# An antibody Fv at the strand surface of an Sm protein

The binder covered a surface made mostly of β-strands on an Sm protein from Parabasalia. Hydrophobic and aromatic side chains lay at its centre, with polar and charged ones around the rim.

Target sequence: MSEKPMPQDYIRLSMEKRVKVKVQEGQELEGVLHAYDEHYNIILGDVLESIMGLDKNGKFIPVRQNQIDMLFVRGDRIVSIATI

Starting antibody Fv: VH: QVQLVQSGAEVKKPGASVKLSCKASGYTFTFNLIHWVRQAPGQSLEWLGWIILKSGVTQYSQKFQDRVTITRDTSARTSYMELSSLRSGDTAVYFCARPLGLSMLGALAYWGKGTLVTVSS VL: DIQMTQSPDSLAVSLGERATINCKSSQSLFSLLQGQDGLAWYQQKPGQPPKVLIYWASTRESGVPDRFSASGSGTDFTLTISSLQAADVAVYYCHQGLNMRPTFGQGTKVEIK

Folding the sequences together gives this model.
């Protein structure tokens, strides 16, 4: 392939859609992408925050979940963003 | 330079509504979030809500959510704030303000000059 | 809502002396998602809008004199003017923007003694 989408093209196409955001330290966020900038700072709405941990079998599962109406996430805390 | 230009002073009677405007001009950003904040005489600053100009997404203060509506005209880069069912306690200077960018969301770097709204019988 | 409480409500300081303003929040302003404390300080003079001095609890805004400094973390924050000047007579506000629902302290009026 002679050309690939730029990272900002992917996030721009995710605007106003639900995304799953993996952040540092084992948190996962699912919410609607309302804003982003060139540093991948984002605003999410209607957010399900999942704190991930290990069960007794060593599997990663949500150990705590919170609903958050509107959330700012700093870009350098983001591991990945994917449209659901 | 970024400027927030606000509409002129208003005098209203109790029970009326007021609609104020705030135009963002100057340097262009990929992101514009406008806050509305008021200050009654001799009192602190009180947040009313914000709007993302591009999408129209808003969030409102719980205290004001039943009476405040924030809208925008994206092509004019203008936000509007309408406060209904006015009472004397709504007499204040109404500011619009914005952060420098998303990395600075915790600080309102640009402020309009404010619009005085006087509610008197 | 996060409550922001300033002390003192007013402060009189001689020219060239140190002025210290405290701000407490009802809950921690530190966010792992933001990596910093979401606390700002503003100066407001009569008839003018507020002017940001400090953001992220301790970062001085461009053009703000270095006699203004700030410290603190979590719930306890301090603004210091190391050598008060006539131009510093104003009301000072702390402000949190952590949860996208900002709140302000009640203000501290600084005057020359």

Numbering is sequential along each chain. Binder residues are marked HC (heavy chain) or LC (light chain), and unmarked residues belong to the target. All structures and effects on binding were computed from predictions of the interface, and none was measured.

At the start, CDR-H3 lay over Ile43 and Phe72, CDR-H2 reached His34, Asp69 and Met70, and CDR-L1 ran alongside Leu71 to Arg77. Each trial edited the current lead, the best design up to that point.

## The heavy-chain loops at Phe72 and His34

In trial 1, the binder bearing HC Leu105→Ile was predicted to outperform the starting design. This CDR-H3 leucine had touched Ile43 and Phe72, whereas isoleucine kept only Phe72. LC Met100 also left Ile43, but LC Gln34 gained a hydrogen bond to the Phe72 backbone. The β-branched side chain may have let neighbouring loops settle better. This design became the current lead.

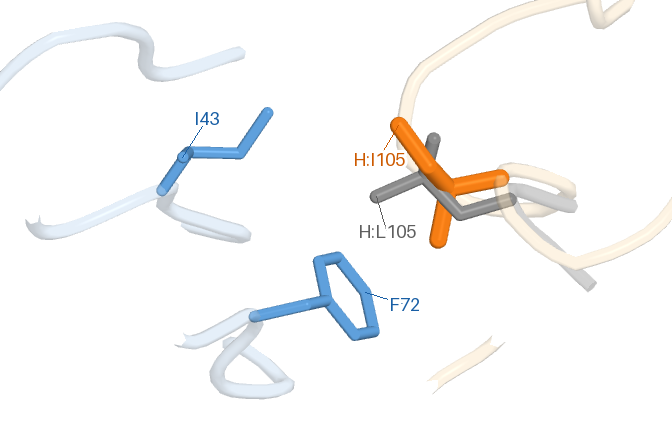
HC Leu105→Ile beside Ile43 and Phe72, with the old side chain gray, the new one orange and target residues blue. Only one of the repeated predictions is pictured each time, with dashes for its possible hydrogen bonds; only those that persist from model to model count as bonds in the text.

Trial 2 tested HC Ile52→Thr, and the expected effect on affinity was detrimental. The CDR-H2 isoleucine had rested against His34, while the smaller, polar threonine found no lasting partner. HC Phe31 also lost Ile43, and a new hydrogen bond from HC Ser55 to Glu16 apparently did not compensate.

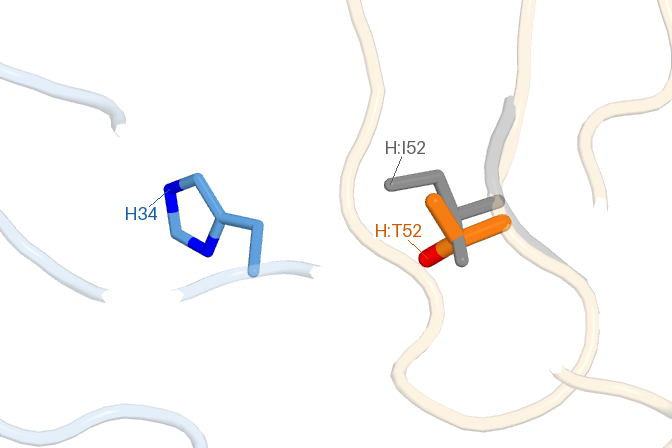
HC Ile52→Thr near His34.

In trial 3, HC Leu102→Phe + LC Gln34→Glu + LC Gly97→Ser sharply decreased predicted affinity. HC Leu102 in CDR-H3 had nestled among Ala35, Tyr36, Asp37, Asn41, Ile43 and Phe72, but phenylalanine reached only His39 and Asn41. LC Glu34 formed a salt bridge with Arg74, and LC position 97 stayed off the target. A ring too bulky for the leucine's niche was a plausible cause, though no edit was isolated.

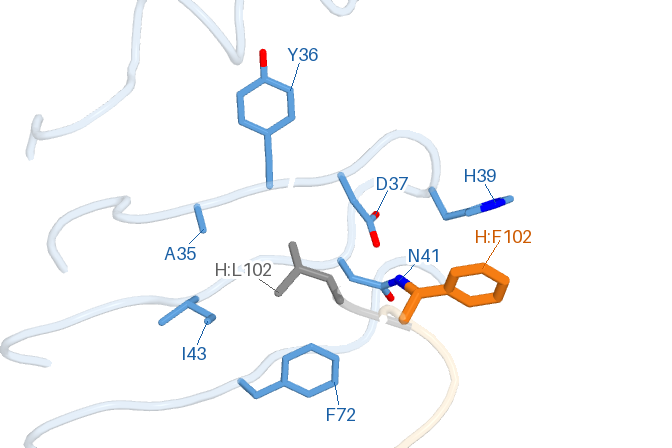
HC Leu102→Phe among Ala35, Tyr36, Asp37, His39, Asn41, Ile43 and Phe72.

## CDR-L1, CDR-H1 and CDR-H2 around the rim

Carrying LC Leu33→Ser, the trial 4 binder was predicted to bind worse than the current lead. Serine kept Leu71 and the backbone pairing with Arg74, gave up Val23, and gained Val73 and hydrogen bonds to Gln27 and the Phe72 backbone. However, LC Gln34 lost its own bond to that backbone, and HC Ile52 left His34. In this setting, the gains seemingly came at other residues' expense.

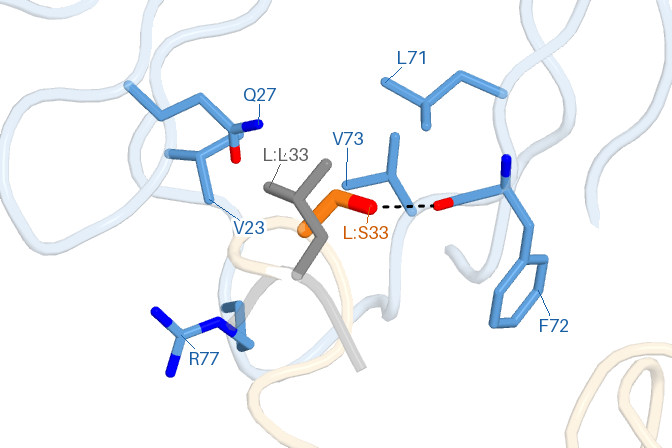
LC Leu33→Ser beside Val23, Gln27, Leu71, Phe72 and Val73.

The prediction for trial 5, HC Ile52→Val, was strongly affinity-reducing. One carbon shorter, valine only grazed His34, and the bond from LC Gln34 to the Phe72 backbone disappeared. Like threonine, it probably lacked reach, but the contacts did not explain why it fared even worse.

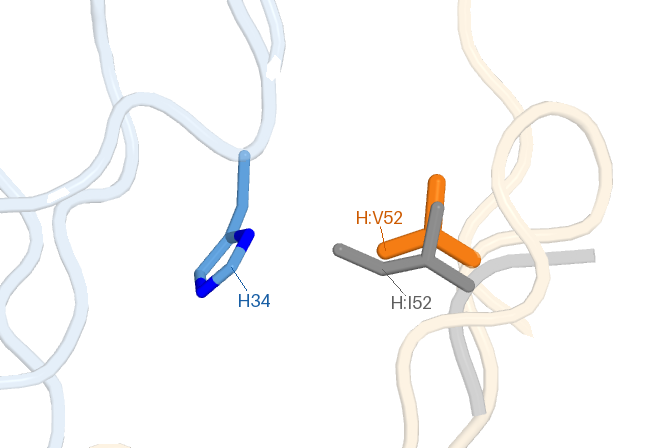
HC Ile52→Val near His34.

In trial 6, the HC Phe31→Asn variant's modelled grip was about as tight as before. This CDR-H1 position traded nonpolar contact with Ala35 and Ile43 for a hydrogen bond to the Tyr36 backbone. HC Ile105 and LC Met100 picked up Ile43, perhaps offsetting the missing ring. The edit was not kept.

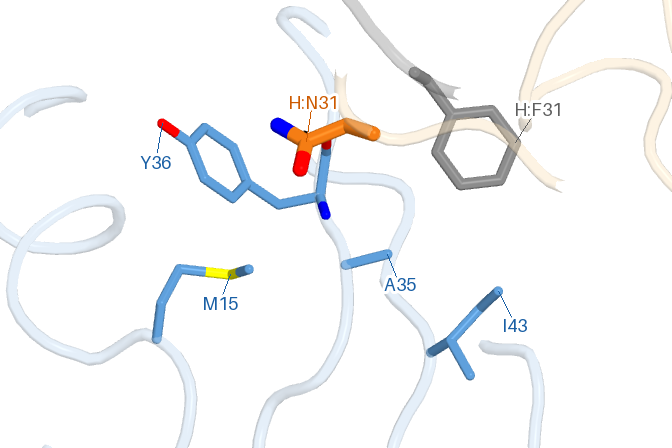
HC Phe31→Asn near Ala35, Tyr36 and Ile43.

The trial 7 binder, bearing LC Gly35→Gln, underperformed the current lead in the prediction. Glutamine leaned on Arg77, which glycine had hardly reached. LC Leu33 gained a backbone bond to Arg77 but lost its pairing with Arg74, and HC Leu102 left Phe72. Glycine may have allowed a CDR-L1 shape that other residues could not easily adopt.

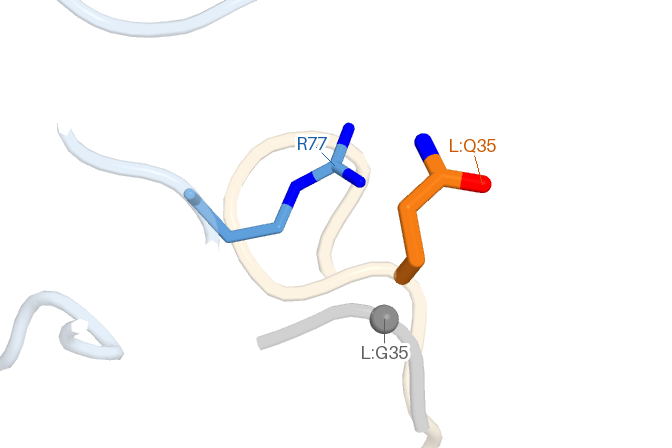
LC Gly35→Gln beside Arg77.

For trial 8, HC Val57→His + LC Leu33→Val + LC Gly35→Pro, the computed effect on affinity was unfavorable. HC His57 added hydrogen bonds to Glu16 and His34, LC Val33 added Val73, and LC Pro35 met Arg74. Yet HC Gln59 lost its bond to Asp69, and LC Gln34 lost its bonds to Phe72 and Arg74. Rigid proline may have distorted the loop, although the three effects could not be separated.

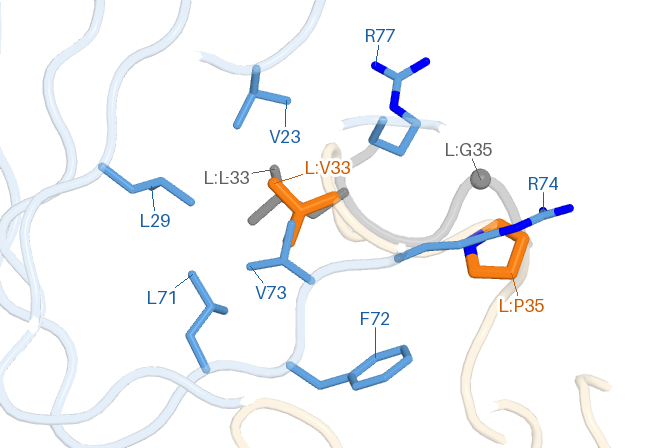
LC Leu33→Val + LC Gly35→Pro near Val23, Leu71, Val73, Arg74 and Arg77.

In trial 9, HC Ile52→Phe + HC Ser103→Asp lowered the expected affinity. The new ring extended from His34 to Ala35 and Ile43, but HC Phe31 lost those last two contacts, suggesting competition for space. HC Asp103, like the serine before it, merely brushed Asp37 and Asn41. Either edit could have contributed.

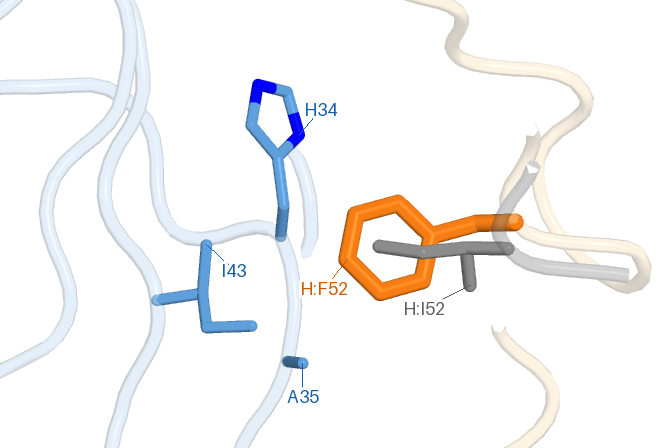
HC Ile52→Phe against His34, Ala35 and Ile43.

With HC Val57→Tyr + LC Gln36→Tyr, the trial 10 binder was predicted to bind less well than the current lead. HC Tyr57 kept His34 and added Met70, while LC Tyr36 lost the glutamine's faint contact with Arg74. The same HC Gln59 and LC Gln34 hydrogen bonds vanished as in trial 8, so a ring at HC position 57 may have shifted the binder in both.

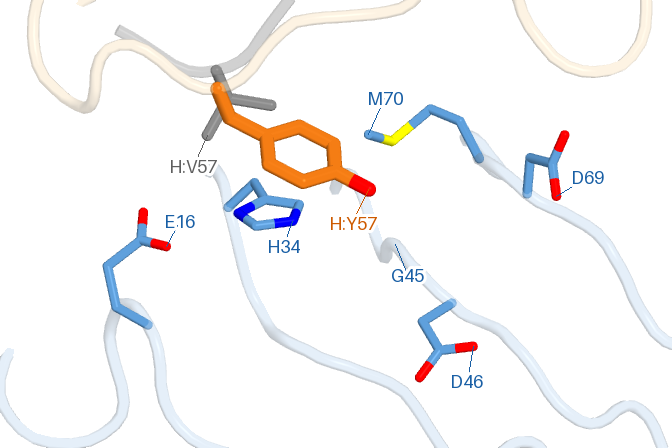
HC Val57→Tyr near His34, Asp69 and Met70.

In trial 11, HC Ser55→Asn + LC Gln34→Val was predicted to be affinity-enhancing. Where serine had scarcely reached Glu16, the longer asparagine hydrogen-bonded to it and to the His34 backbone, although HC Ile52 left His34. LC Val34 gave up the glutamine's bond to the Phe72 backbone, but lay against Phe72 and Arg74 and kept its backbone bond to Arg74. Either edit might have supplied the benefit, and both entered the current lead.

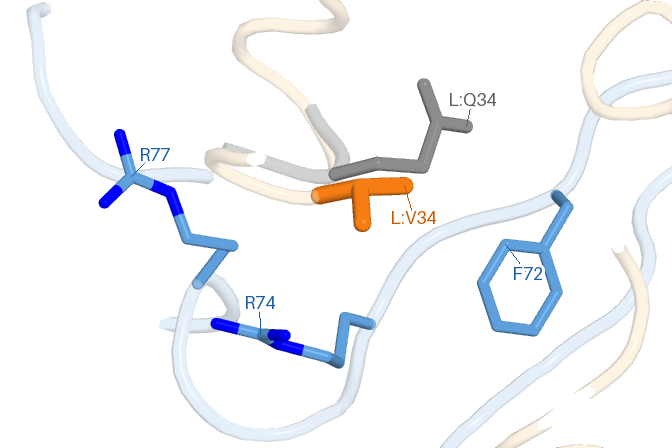
LC Gln34→Val beside Phe72, Arg74 and Arg77.

## The Ile43 patch and the Arg74 edge

The trial 12 variant, HC Leu102→Ser + HC Ser103→His + LC Leu33→Asp, had a far looser predicted grip. HC Ser102 kept only traces of the leucine's contacts, and HC His103 had no stable partner. LC Asp33 bonded to Gln27 but placed its negative charge near Glu49. Lost hydrophobic burial and charge repulsion were both plausible causes.

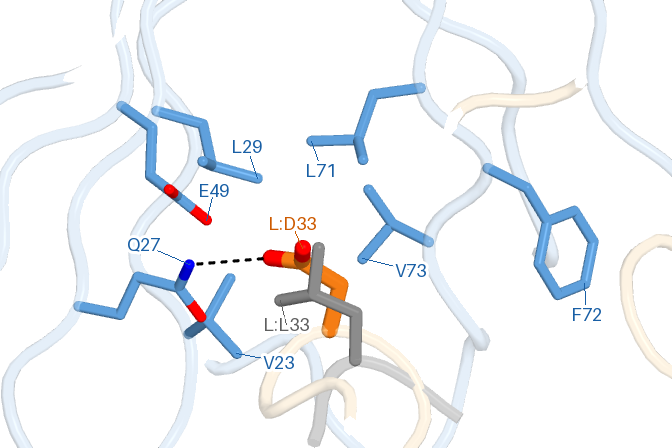
LC Leu33→Asp near Gln27, Glu49, Leu71 and Val73.

In trial 13, the binder bearing HC Leu33→Gly + HC Leu102→Arg + LC Leu33→Phe was computed to fall far below the current lead. HC Gly33 lost a marginal contact with Ile43, and HC Arg102 left the leucine's niche to touch only His39. LC Phe33 added Gln27 and Glu49, and LC Arg101 gained a salt bridge with Asp69. As in trials 3 and 12, emptying that niche may have outweighed gains elsewhere.

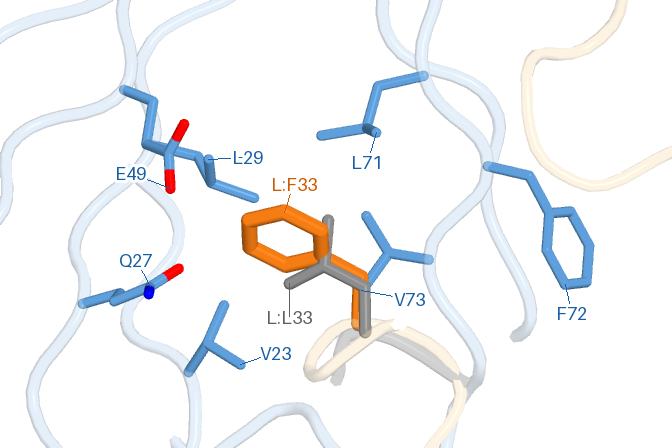
LC Leu33→Phe among Val23, Gln27, Leu29, Glu49, Leu71 and Val73.

Trial 14 tested LC Gln36→Glu, with essentially no effect on affinity expected. A hydrogen bond to Arg74 became a salt bridge. Such pairs often gain little because charged groups must shed water to form them. The current lead stayed unchanged.

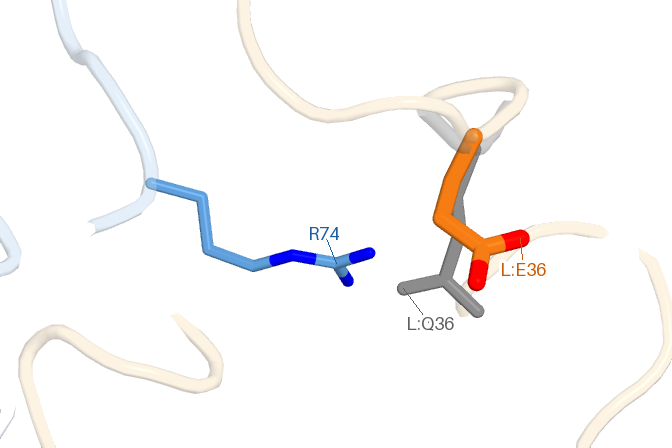
LC Gln36→Glu beside Arg74.

In trial 15, HC Ala107→Ser + LC Leu33→Ser + LC Gln36→Glu increased predicted affinity, and all three edits were carried forward. LC Ser33 traded Val23 and Leu29 for hydrogen bonds to Gln27 and the Phe72 backbone, and LC Glu36 paired with Arg74. In CDR-L3, LC Asn99 gained Ile68, and LC Met100 moved from Met70 to Ile43. HC position 107 made no steady contact before or after.

Unlike in trial 4, the neighbour of LC Ser33 was now valine, with no side-chain bond to Phe72 to lose. That might explain the reversal, but the serine was never tested alone in this background.

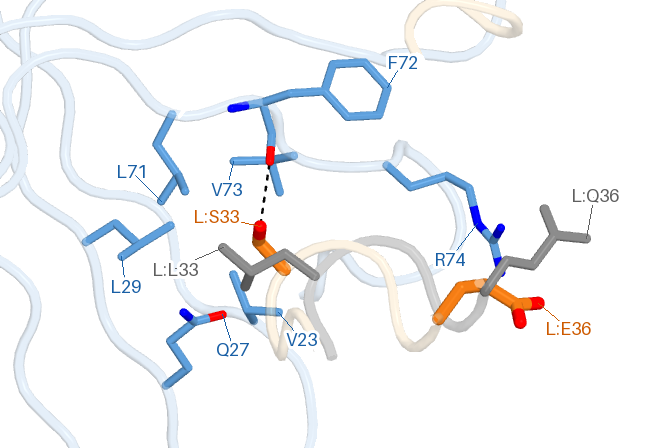
LC Leu33→Ser + LC Gln36→Glu along Gln27, Leu71, Phe72, Val73 and Arg74.

Carrying HC Trp50→Glu + HC Ile105→Trp + LC Asn99→Tyr, the trial 16 binder was predicted to bind far worse than the current lead. HC Glu50 nearly lost the tryptophan's contact with Met70, and LC Tyr99 lost Ile68. HC Trp105 spanned Ile43, Met70 and Phe72, while HC Leu102 left Phe72 and LC Met100 left Ile43. Crowding, or a charge beside nonpolar Met70, could have been responsible.

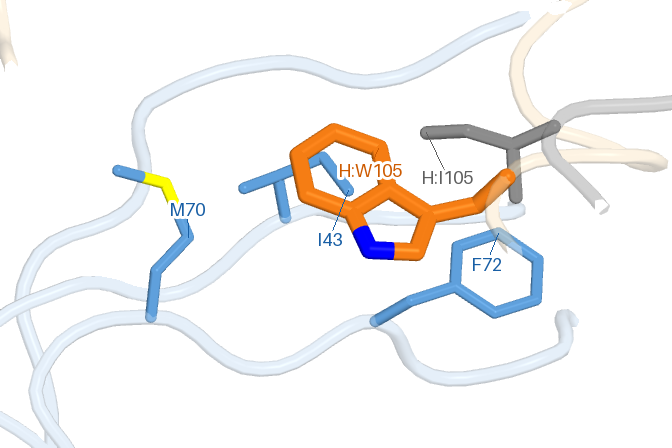
HC Ile105→Trp against Ile43, Met70 and Phe72.

## The interface as a whole

The best design came from trial 15. It had a confidently modelled interface and was predicted to bind far better than the start. It carried HC Ser55→Asn + HC Leu105→Ile + HC Ala107→Ser + LC Leu33→Ser + LC Gln34→Val + LC Gln36→Glu.

Final sequence: VH: QVQLVQSGAEVKKPGASVKLSCKASGYTFTFNLIHWVRQAPGQSLEWLGWIILKNGVTQYSQKFQDRVTITRDTSARTSYMELSSLRSGDTAVYFCARPLGLSMIGSLAYWGKGTLVTVSS VL: DIQMTQSPDSLAVSLGERATINCKSSQSLFSLSVGEDGLAWYQQKPGQPPKVLIYWASTRESGVPDRFSASGSGTDFTLTISSLQAADVAVYYCHQGLNMRPTFGQGTKVEIK

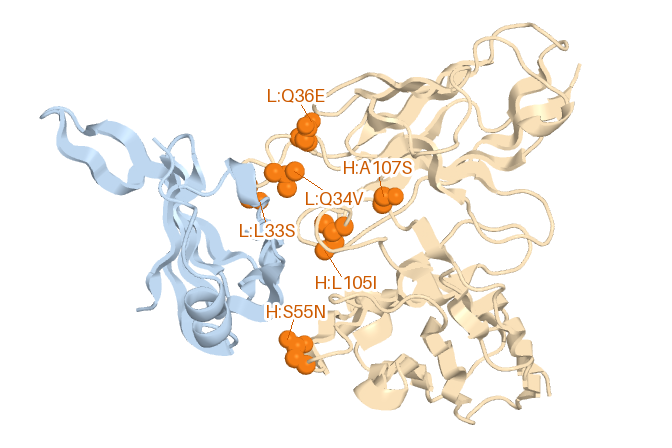
The final complex, with the target pale blue, the binder pale orange and side chains that differ from the start as orange spheres.

At the centre, the predictions favored medium-sized aliphatic side chains over Ile43 and Phe72, namely HC Leu102 and HC Ile105, with HC Trp50 retained against Met70. Near His34 and Glu16, they favored keeping HC Ile52 and HC Val57 alongside a hydrogen-bonding HC Asn55. HC position 31 tolerated either phenylalanine or asparagine.

In CDR-L1, they favored backbone pairing with Arg74, compact LC Ser33 and LC Val34 together, and flexible LC Gly35. Glutamine and glutamate served about equally at LC position 36.

The predictions argued against shortening HC Ile52. They also disfavored, though only in combined edits, replacing HC Leu102, adding rings at HC positions 52, 57 or 105, and placing an acid near Glu49. New contacts often failed to help when established ones were lost.